# Fitting a minibinder to dihydroneopterin aldolase

The target is 7,8-dihydroneopterin aldolase from Filimonas.

Target sequence: MLTIHLNKLRFFAYHGLYEEETVAGEEFELDVHLQYIPATLPIHHVKETVDYTGVYKLIKERMARPELFLETLAYHIAEDIFTNFPAVLSVDITVTKLRPPVVNFTGNISVQYVVNRSAV

Starting design: GNYAGRNYTPAERRRAIAELEEELARLERVERVLLERIRRKPSPHTRERLALYRQYIRETRAELAEVRAQ

Co-folded model of the target and the binder:
Amino acid sequence: MLTIHLNKLRFFAYHGLYEEETVAGEEFELDVHLQYIPATLPIHHVKETVDYTGVYKLIKERMARPELFLETLAYHIAEDIFTNFPAVLSVDITVTKLRPPVVNFTGNISVQYVVNRSAV
Amino acid sequence: GNYAGRNYTPAERRRAIAELEEELARLERVERVLLERIRRKPSPHTRERLALYRQYIRETRAELAEVRAQ
């Protein structure tokens, strides 16, 4: 089993529950880990692996669509990955809001979603 | 932080200034939205939000001044 790590992906985006967040925007950091079983080893061709450039593109597109909840954003990213990359068996997504607009709050906020592909 | 010891190439400084100016513009738009909301319907909650974004504006202006001084 191989795991692909897309680490420390930075996006400026407009997710959030407060209405003014849709105007202000804020910095987000994503860590996305994908697991798959390669059909062959060693890998010699991109078609034998999960194309992480395509995965990044899906993530970027979702980050461009504002969501009220980070949980919903993580859910949609996972579903897009499973739909478009059939070899992916599990996804581990952490979405971090680096400066949450909360009075007297000095940290960051993360949501982590870990999910296996649904059995049919 | 507000640490003034960072060194930038001219290109890095121009990018940092542009990014800070864009952030400041967005924050100032939020300030105007919140002020209008208060004018129409005053509330303690909206005033707290305004104070938060005014703090962000002050911080962004200070950082912009530091980068411009490099």

The 70-residue binder rests two helices on the target. Helix 1 covers the target's F12, Y14 and a helical stretch carrying E19, E20, V23 and A24. Helix 2 meets the target's Y18, E20, A24 and the loop around R99 and P101.

All structures and effects here come from comparing computer predictions, and none is measured. Edits are always in the binder, and each mutant is compared with its parent, the best design so far.

## Around the target's acidic pair

R37E+R49E+Y56Q replaces R37, which forms salt bridges with target E19 and E20; R49, which touches target Y18, E20 and the P101 backbone; and Y56, which lies on target R99 and P101. Is predicted binding tighter, looser or the same? Much looser. No reliable pose emerges. New glutamates may repel the target's own, though no edit is tested alone.

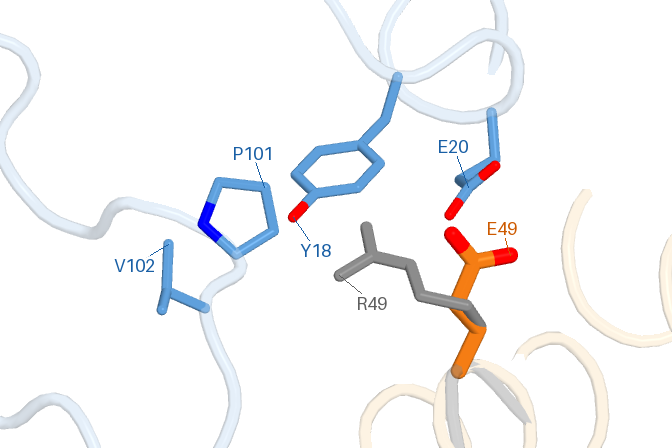
R49E overlaid on the parent's pose near target Y18, E20 and P101, with the old side chain gray, the new orange and the target blue. Only one of the repeated predictions is pictured each time, with dashes for its possible hydrogen bonds; the text goes by what most predictions agree on, which may be fewer bonds.

R37S+Y56M replaces the same bridging arginine and loop-facing tyrosine. Does it retain less predicted affinity than the parent? Yes, far less. The model cannot place it confidently, and losing either the charge or the ring could be responsible.

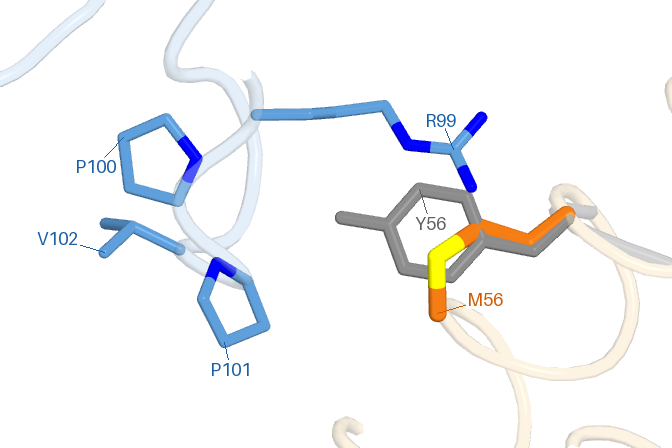
Y56M overlaid on the parent's pose near target R99 to V102.

V33I enlarges a helix 1 residue with no steady target contact. What is the expected outcome? Probably improved binding, and this mutant becomes the parent. I33 and binder R29 now pack against target V23, although binder Y53 leaves target A24. The extra carbon seems to bridge a gap.

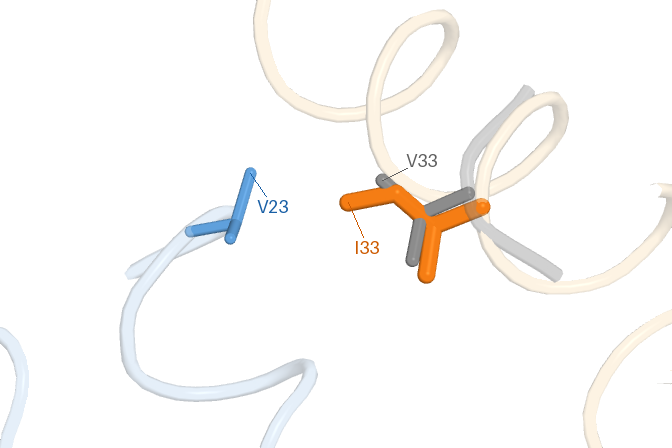
V33I beside target V23.

R37K swaps the arginine that pairs with target E19 and E20. Does it hurt predicted binding? No, binding is essentially unchanged, and the parent stays. Lysine keeps only the E19 bridge. Binder H45 and Y53 gain contacts with target Y18 and P101 respectively, while R49 loses its backbone hydrogen bond, perhaps an even trade.

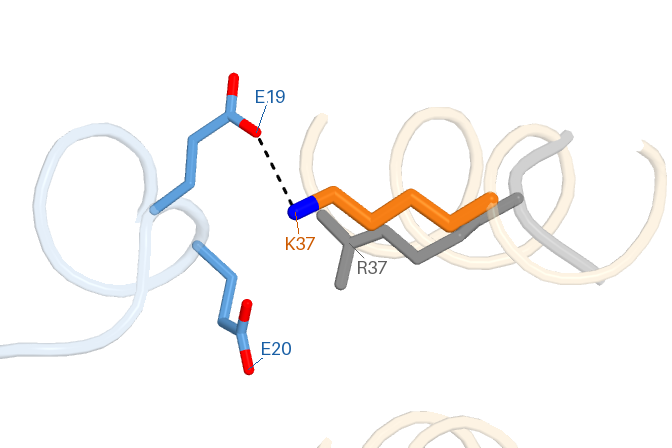
R37K beside target E19 and E20.

R37Y puts an aromatic ring in place of that doubly bridging arginine. Does it strengthen or weaken the modelled complex? It weakens it greatly, leaving no dependable pose. Since lysine is tolerated, the acidic pair appears to want a flexible, positive partner.

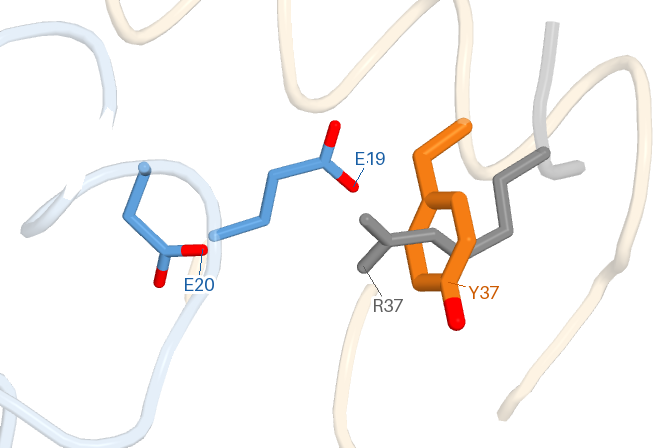
R37Y near target E19 and E20.

## Across the two helices

I33L+Y53S changes residues that rest on target V23 and E20, respectively. What is the verdict on predicted binding? Looser. The binder adopts a different pose, with L33 on target A24 and S53 making no steady contact. Altered branching or the missing ring may unseat it.

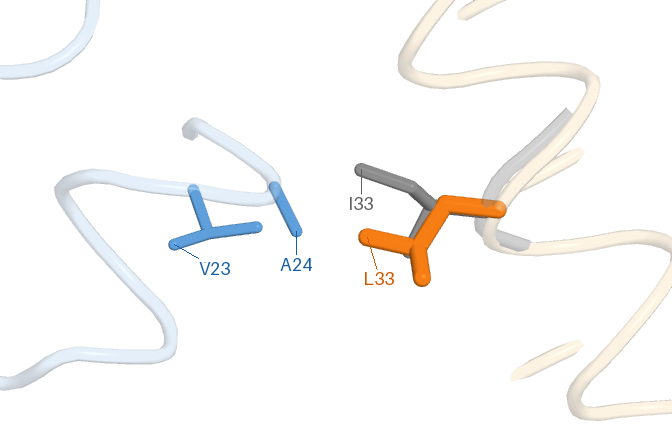
I33L near target V23 and A24, with the parent overlaid on the mutant's pose.

R26L+R49Y replaces R26, which covers target F12, Y14 and A24 and hydrogen-bonds to the A24 backbone, and R49, which touches target Y18, E20 and P101. Is less affinity predicted? Yes, much less. No convincing pose appears, possibly because both arginines' polar contacts go at once.

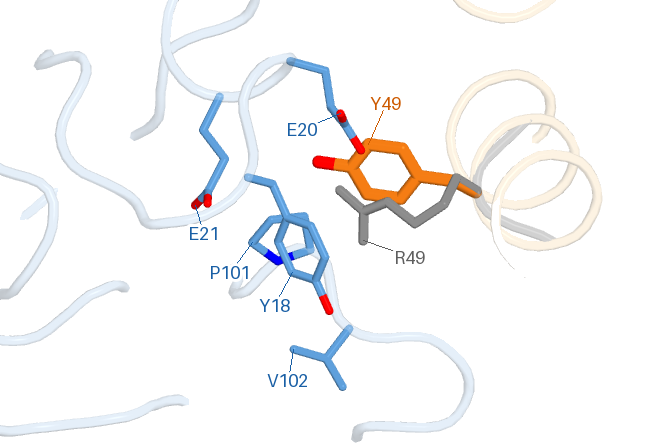
R49Y overlaid on the parent's pose near target Y18, E20 and P101.

V30I+R49K enlarges the valine against target E20, V23 and A24, and shortens the side chain bridging to E20. What should we expect? Probably greatly diminished binding. The placement becomes uncertain. Positive charge is preserved, so crowding at position 30 is plausible, but unproven.

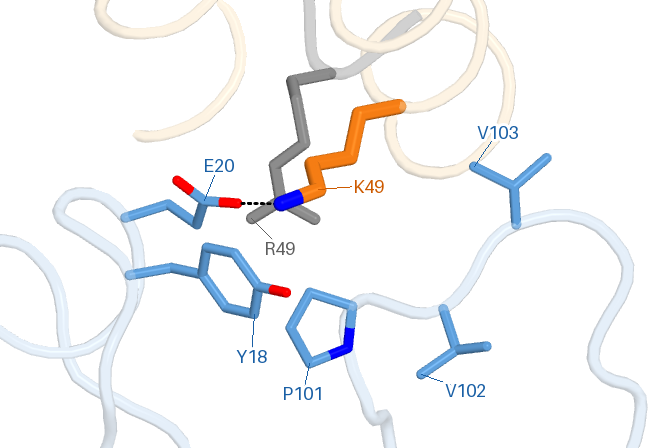
R49K near target Y18, E20 and P101 to V103.

G1S+E23G+V30A alters the noncontacting first residue, the glutamate paired with target R99, and the valine on target E20, V23 and A24. Does it hurt predicted binding? No, it helps, and all three edits carry forward. G23 makes no steady contact and A30 touches only E20. Binder I33 gains target E19 and E20, and L34 gains E20, while R37 releases E19. Smaller side chains may let helix 1 settle closer, though no single edit can take the credit.

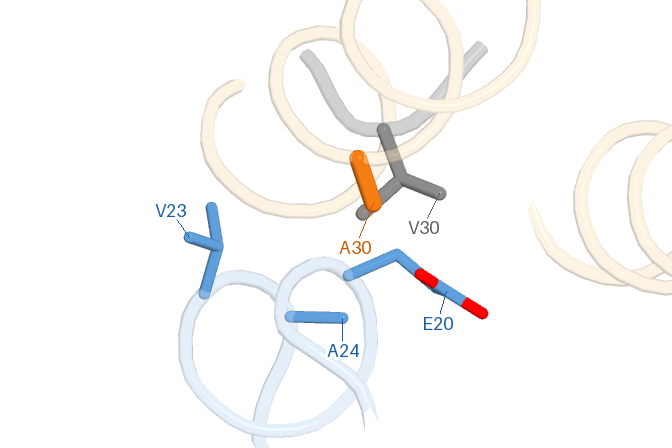
V30A beside target E20, V23 and A24.

I33T+Y53F changes the isoleucine on target E19, E20 and V23, and the tyrosine on target E20 and P101. Is the modelled complex stronger or weaker? Weaker. F53 keeps both contacts, but T33 keeps only E19. Lost hydrophobic packing is the likelier cause, although the tyrosine hydroxyl may matter too.

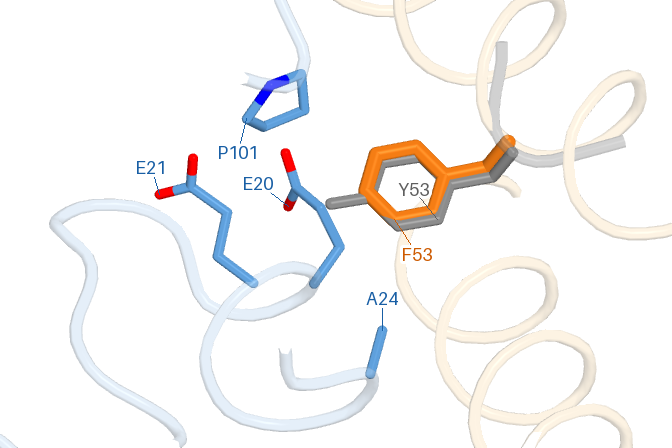
Y53F near target E20, A24 and P101.

R37K+E48D shortens the residues that bridge to target E20 and touch target V103. Is predicted binding tighter, looser or the same? Tighter, giving a new parent. K37 pairs with target E19 instead, and D48 stays on V103. R37K alone was neutral in an earlier parent, so the gain could reflect D48, the combination or the changed surroundings.

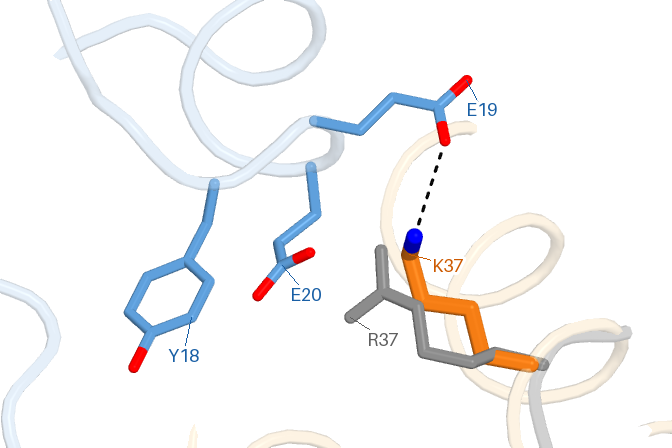
R37K beside target Y18, E19 and E20.

## The aromatic patch and the binder's N-terminal loop

R26K+R29M+Y53L replaces the arginine over target F12, Y14 and A24, the arginine on target V23, and the tyrosine on target E20 and P101. Does it retain less predicted affinity? Yes, it retains less. K26 hydrogen-bonds to Y14 and touches A24 but leaves F12, M29 stays on V23, and L53 only grazes E20. Binder E59 also loses a salt bridge to target R99. New contacts elsewhere apparently cannot offset the thinner coverage.

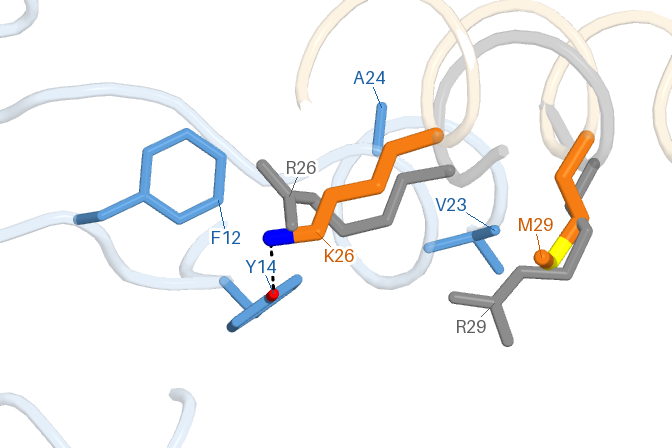
R26K+R29M near target F12, Y14, V23 and A24.

R26V alone shortens the residue that spans target F12 and Y14 and bonds to the A24 backbone. What is the expected outcome? Probably much poorer binding. Valine reaches only target V23 and A24, and helix 2 loses contacts with target P101 and V102. Arginine's reach and hydrogen bonding seem to anchor the whole pose.

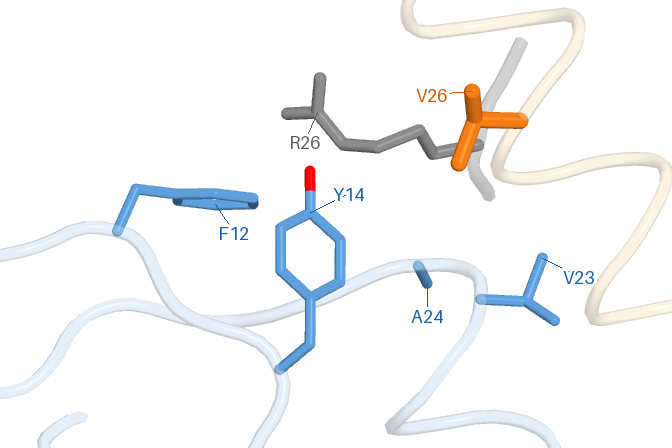
R26V near target F12, Y14, V23 and A24.

N7I changes a loop residue with no steady target contact. Does it hurt predicted binding? No, the result is much the same, and the edit is dropped. Isoleucine makes no lasting contact either, presumably being too distant.

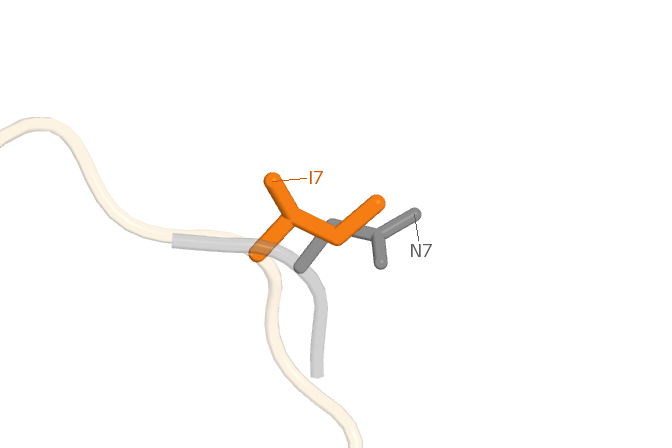
N7I, with no target residue close enough to draw.

## The central contacts and the proline loop

R49L replaces the arginine that lies on target Y18 and pairs with E20. Does it strengthen or weaken the modelled complex? Neither, so the parent stays. Leucine packs against target V103, and binder R26 gains a hydrogen bond to target Y14. These may compensate, suggesting that this parent can spare the charge.

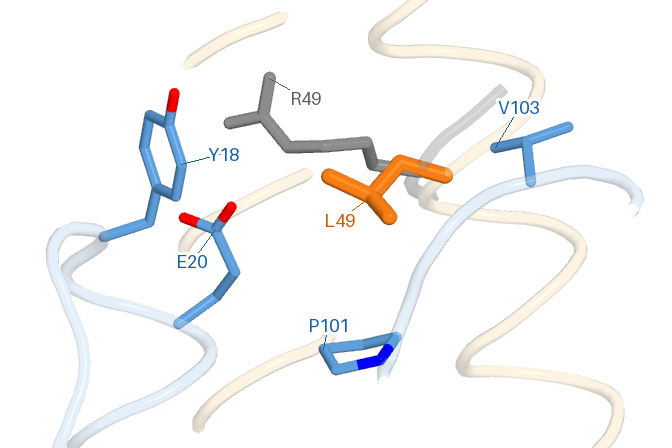
R49L near target Y18, E20, P101 and V103.

A30M lengthens the small residue against target E20. What is the predicted verdict? Far looser. The model finds no trustworthy pose. Together with the mutants carrying valine, isoleucine or alanine here, this suggests there is little room at position 30.

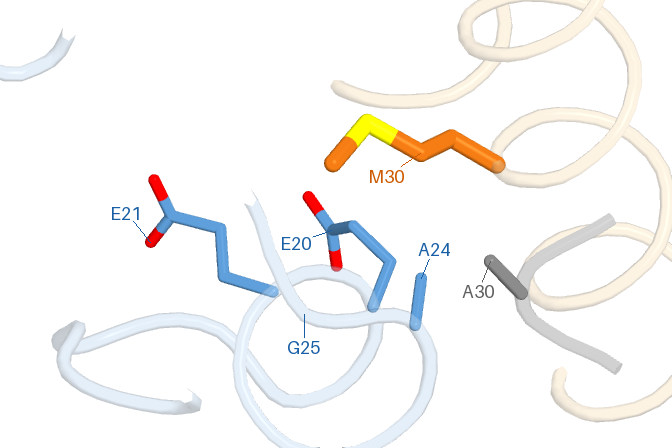
A30M near target E20, E21, A24 and G25.

R29L+K37H+D48Q changes the partners of target V23, E19 and V103. Is less affinity predicted? Yes, far less. The pose shifts: L29 merely brushes target L68, H37 moves to V23, Q48 has no steady contact and binder L52 leaves target V102. Histidine is mostly uncharged, so the lost E19 bridge may contribute.

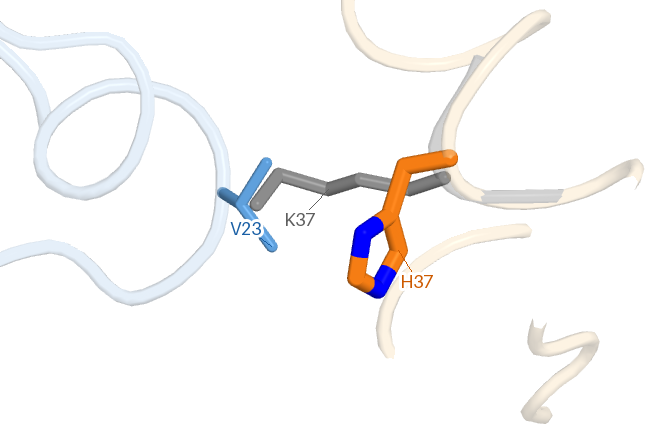
K37H near target V23, with the parent overlaid on the mutant's pose.

L52V shortens the leucine on target P101 and V102. What should we expect? Probably improved binding, and the mutant becomes the parent. Valine keeps both contacts and adds target V103, suggesting that its compact shape nests better in the loop.

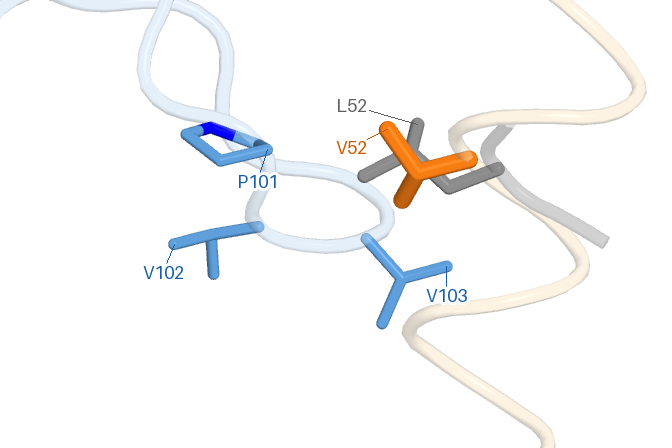
L52V beside target P101, V102 and V103.

R29A trims the arginine lying on target V23. Does it hurt predicted binding? No, binding is essentially unchanged, and the edit is not kept. Alanine scarcely reaches V23, so this contact probably contributes little.

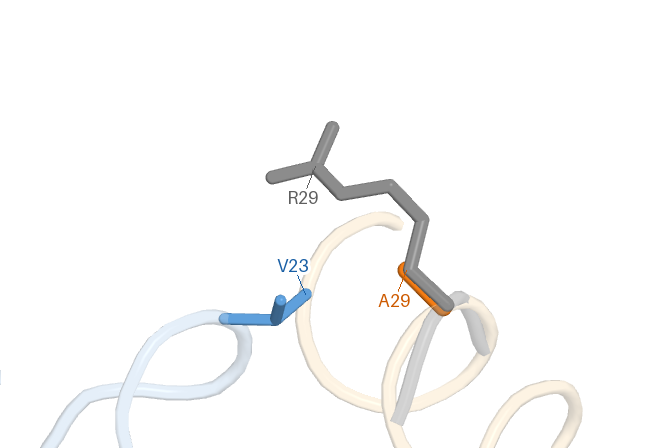
R29A beside target V23.

## What this target wants

The best design carries G1S+E23G+V30A+V33I+R37K+E48D+L52V. Its interface is modelled with confidence, and it is predicted to bind far better than the start.

Final design: SNYAGRNYTPAERRRAIAELEEGLARLERAERILLEKIRRKPSPHTRDRLAVYRQYIRETRAELAEVRAQ

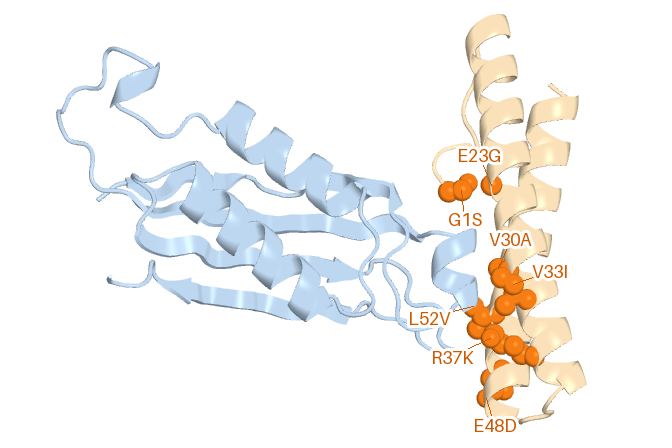
The final complex, with the target pale blue, the binder pale orange and side chains that differ from the start as orange spheres.

On helix 1, the predictions favor R26 reaching target F12, Y14 and the A24 backbone, a small residue at 30, isoleucine at 33 over target E19, E20 and V23, and lysine or arginine at 37 facing the acidic pair.

On helix 2, they favor compact, hydrophobic V52 against target P101 to V103. The best design also keeps Y53 on target E20, A24 and P101, and Y56 and E59 at target R99, though none of these is tested alone. Binder positions 7, 29 and 49 each tolerate the single edit tried.

The predictions argue against shortening R26, adding bulk at 30 and removing the positive charge at 37.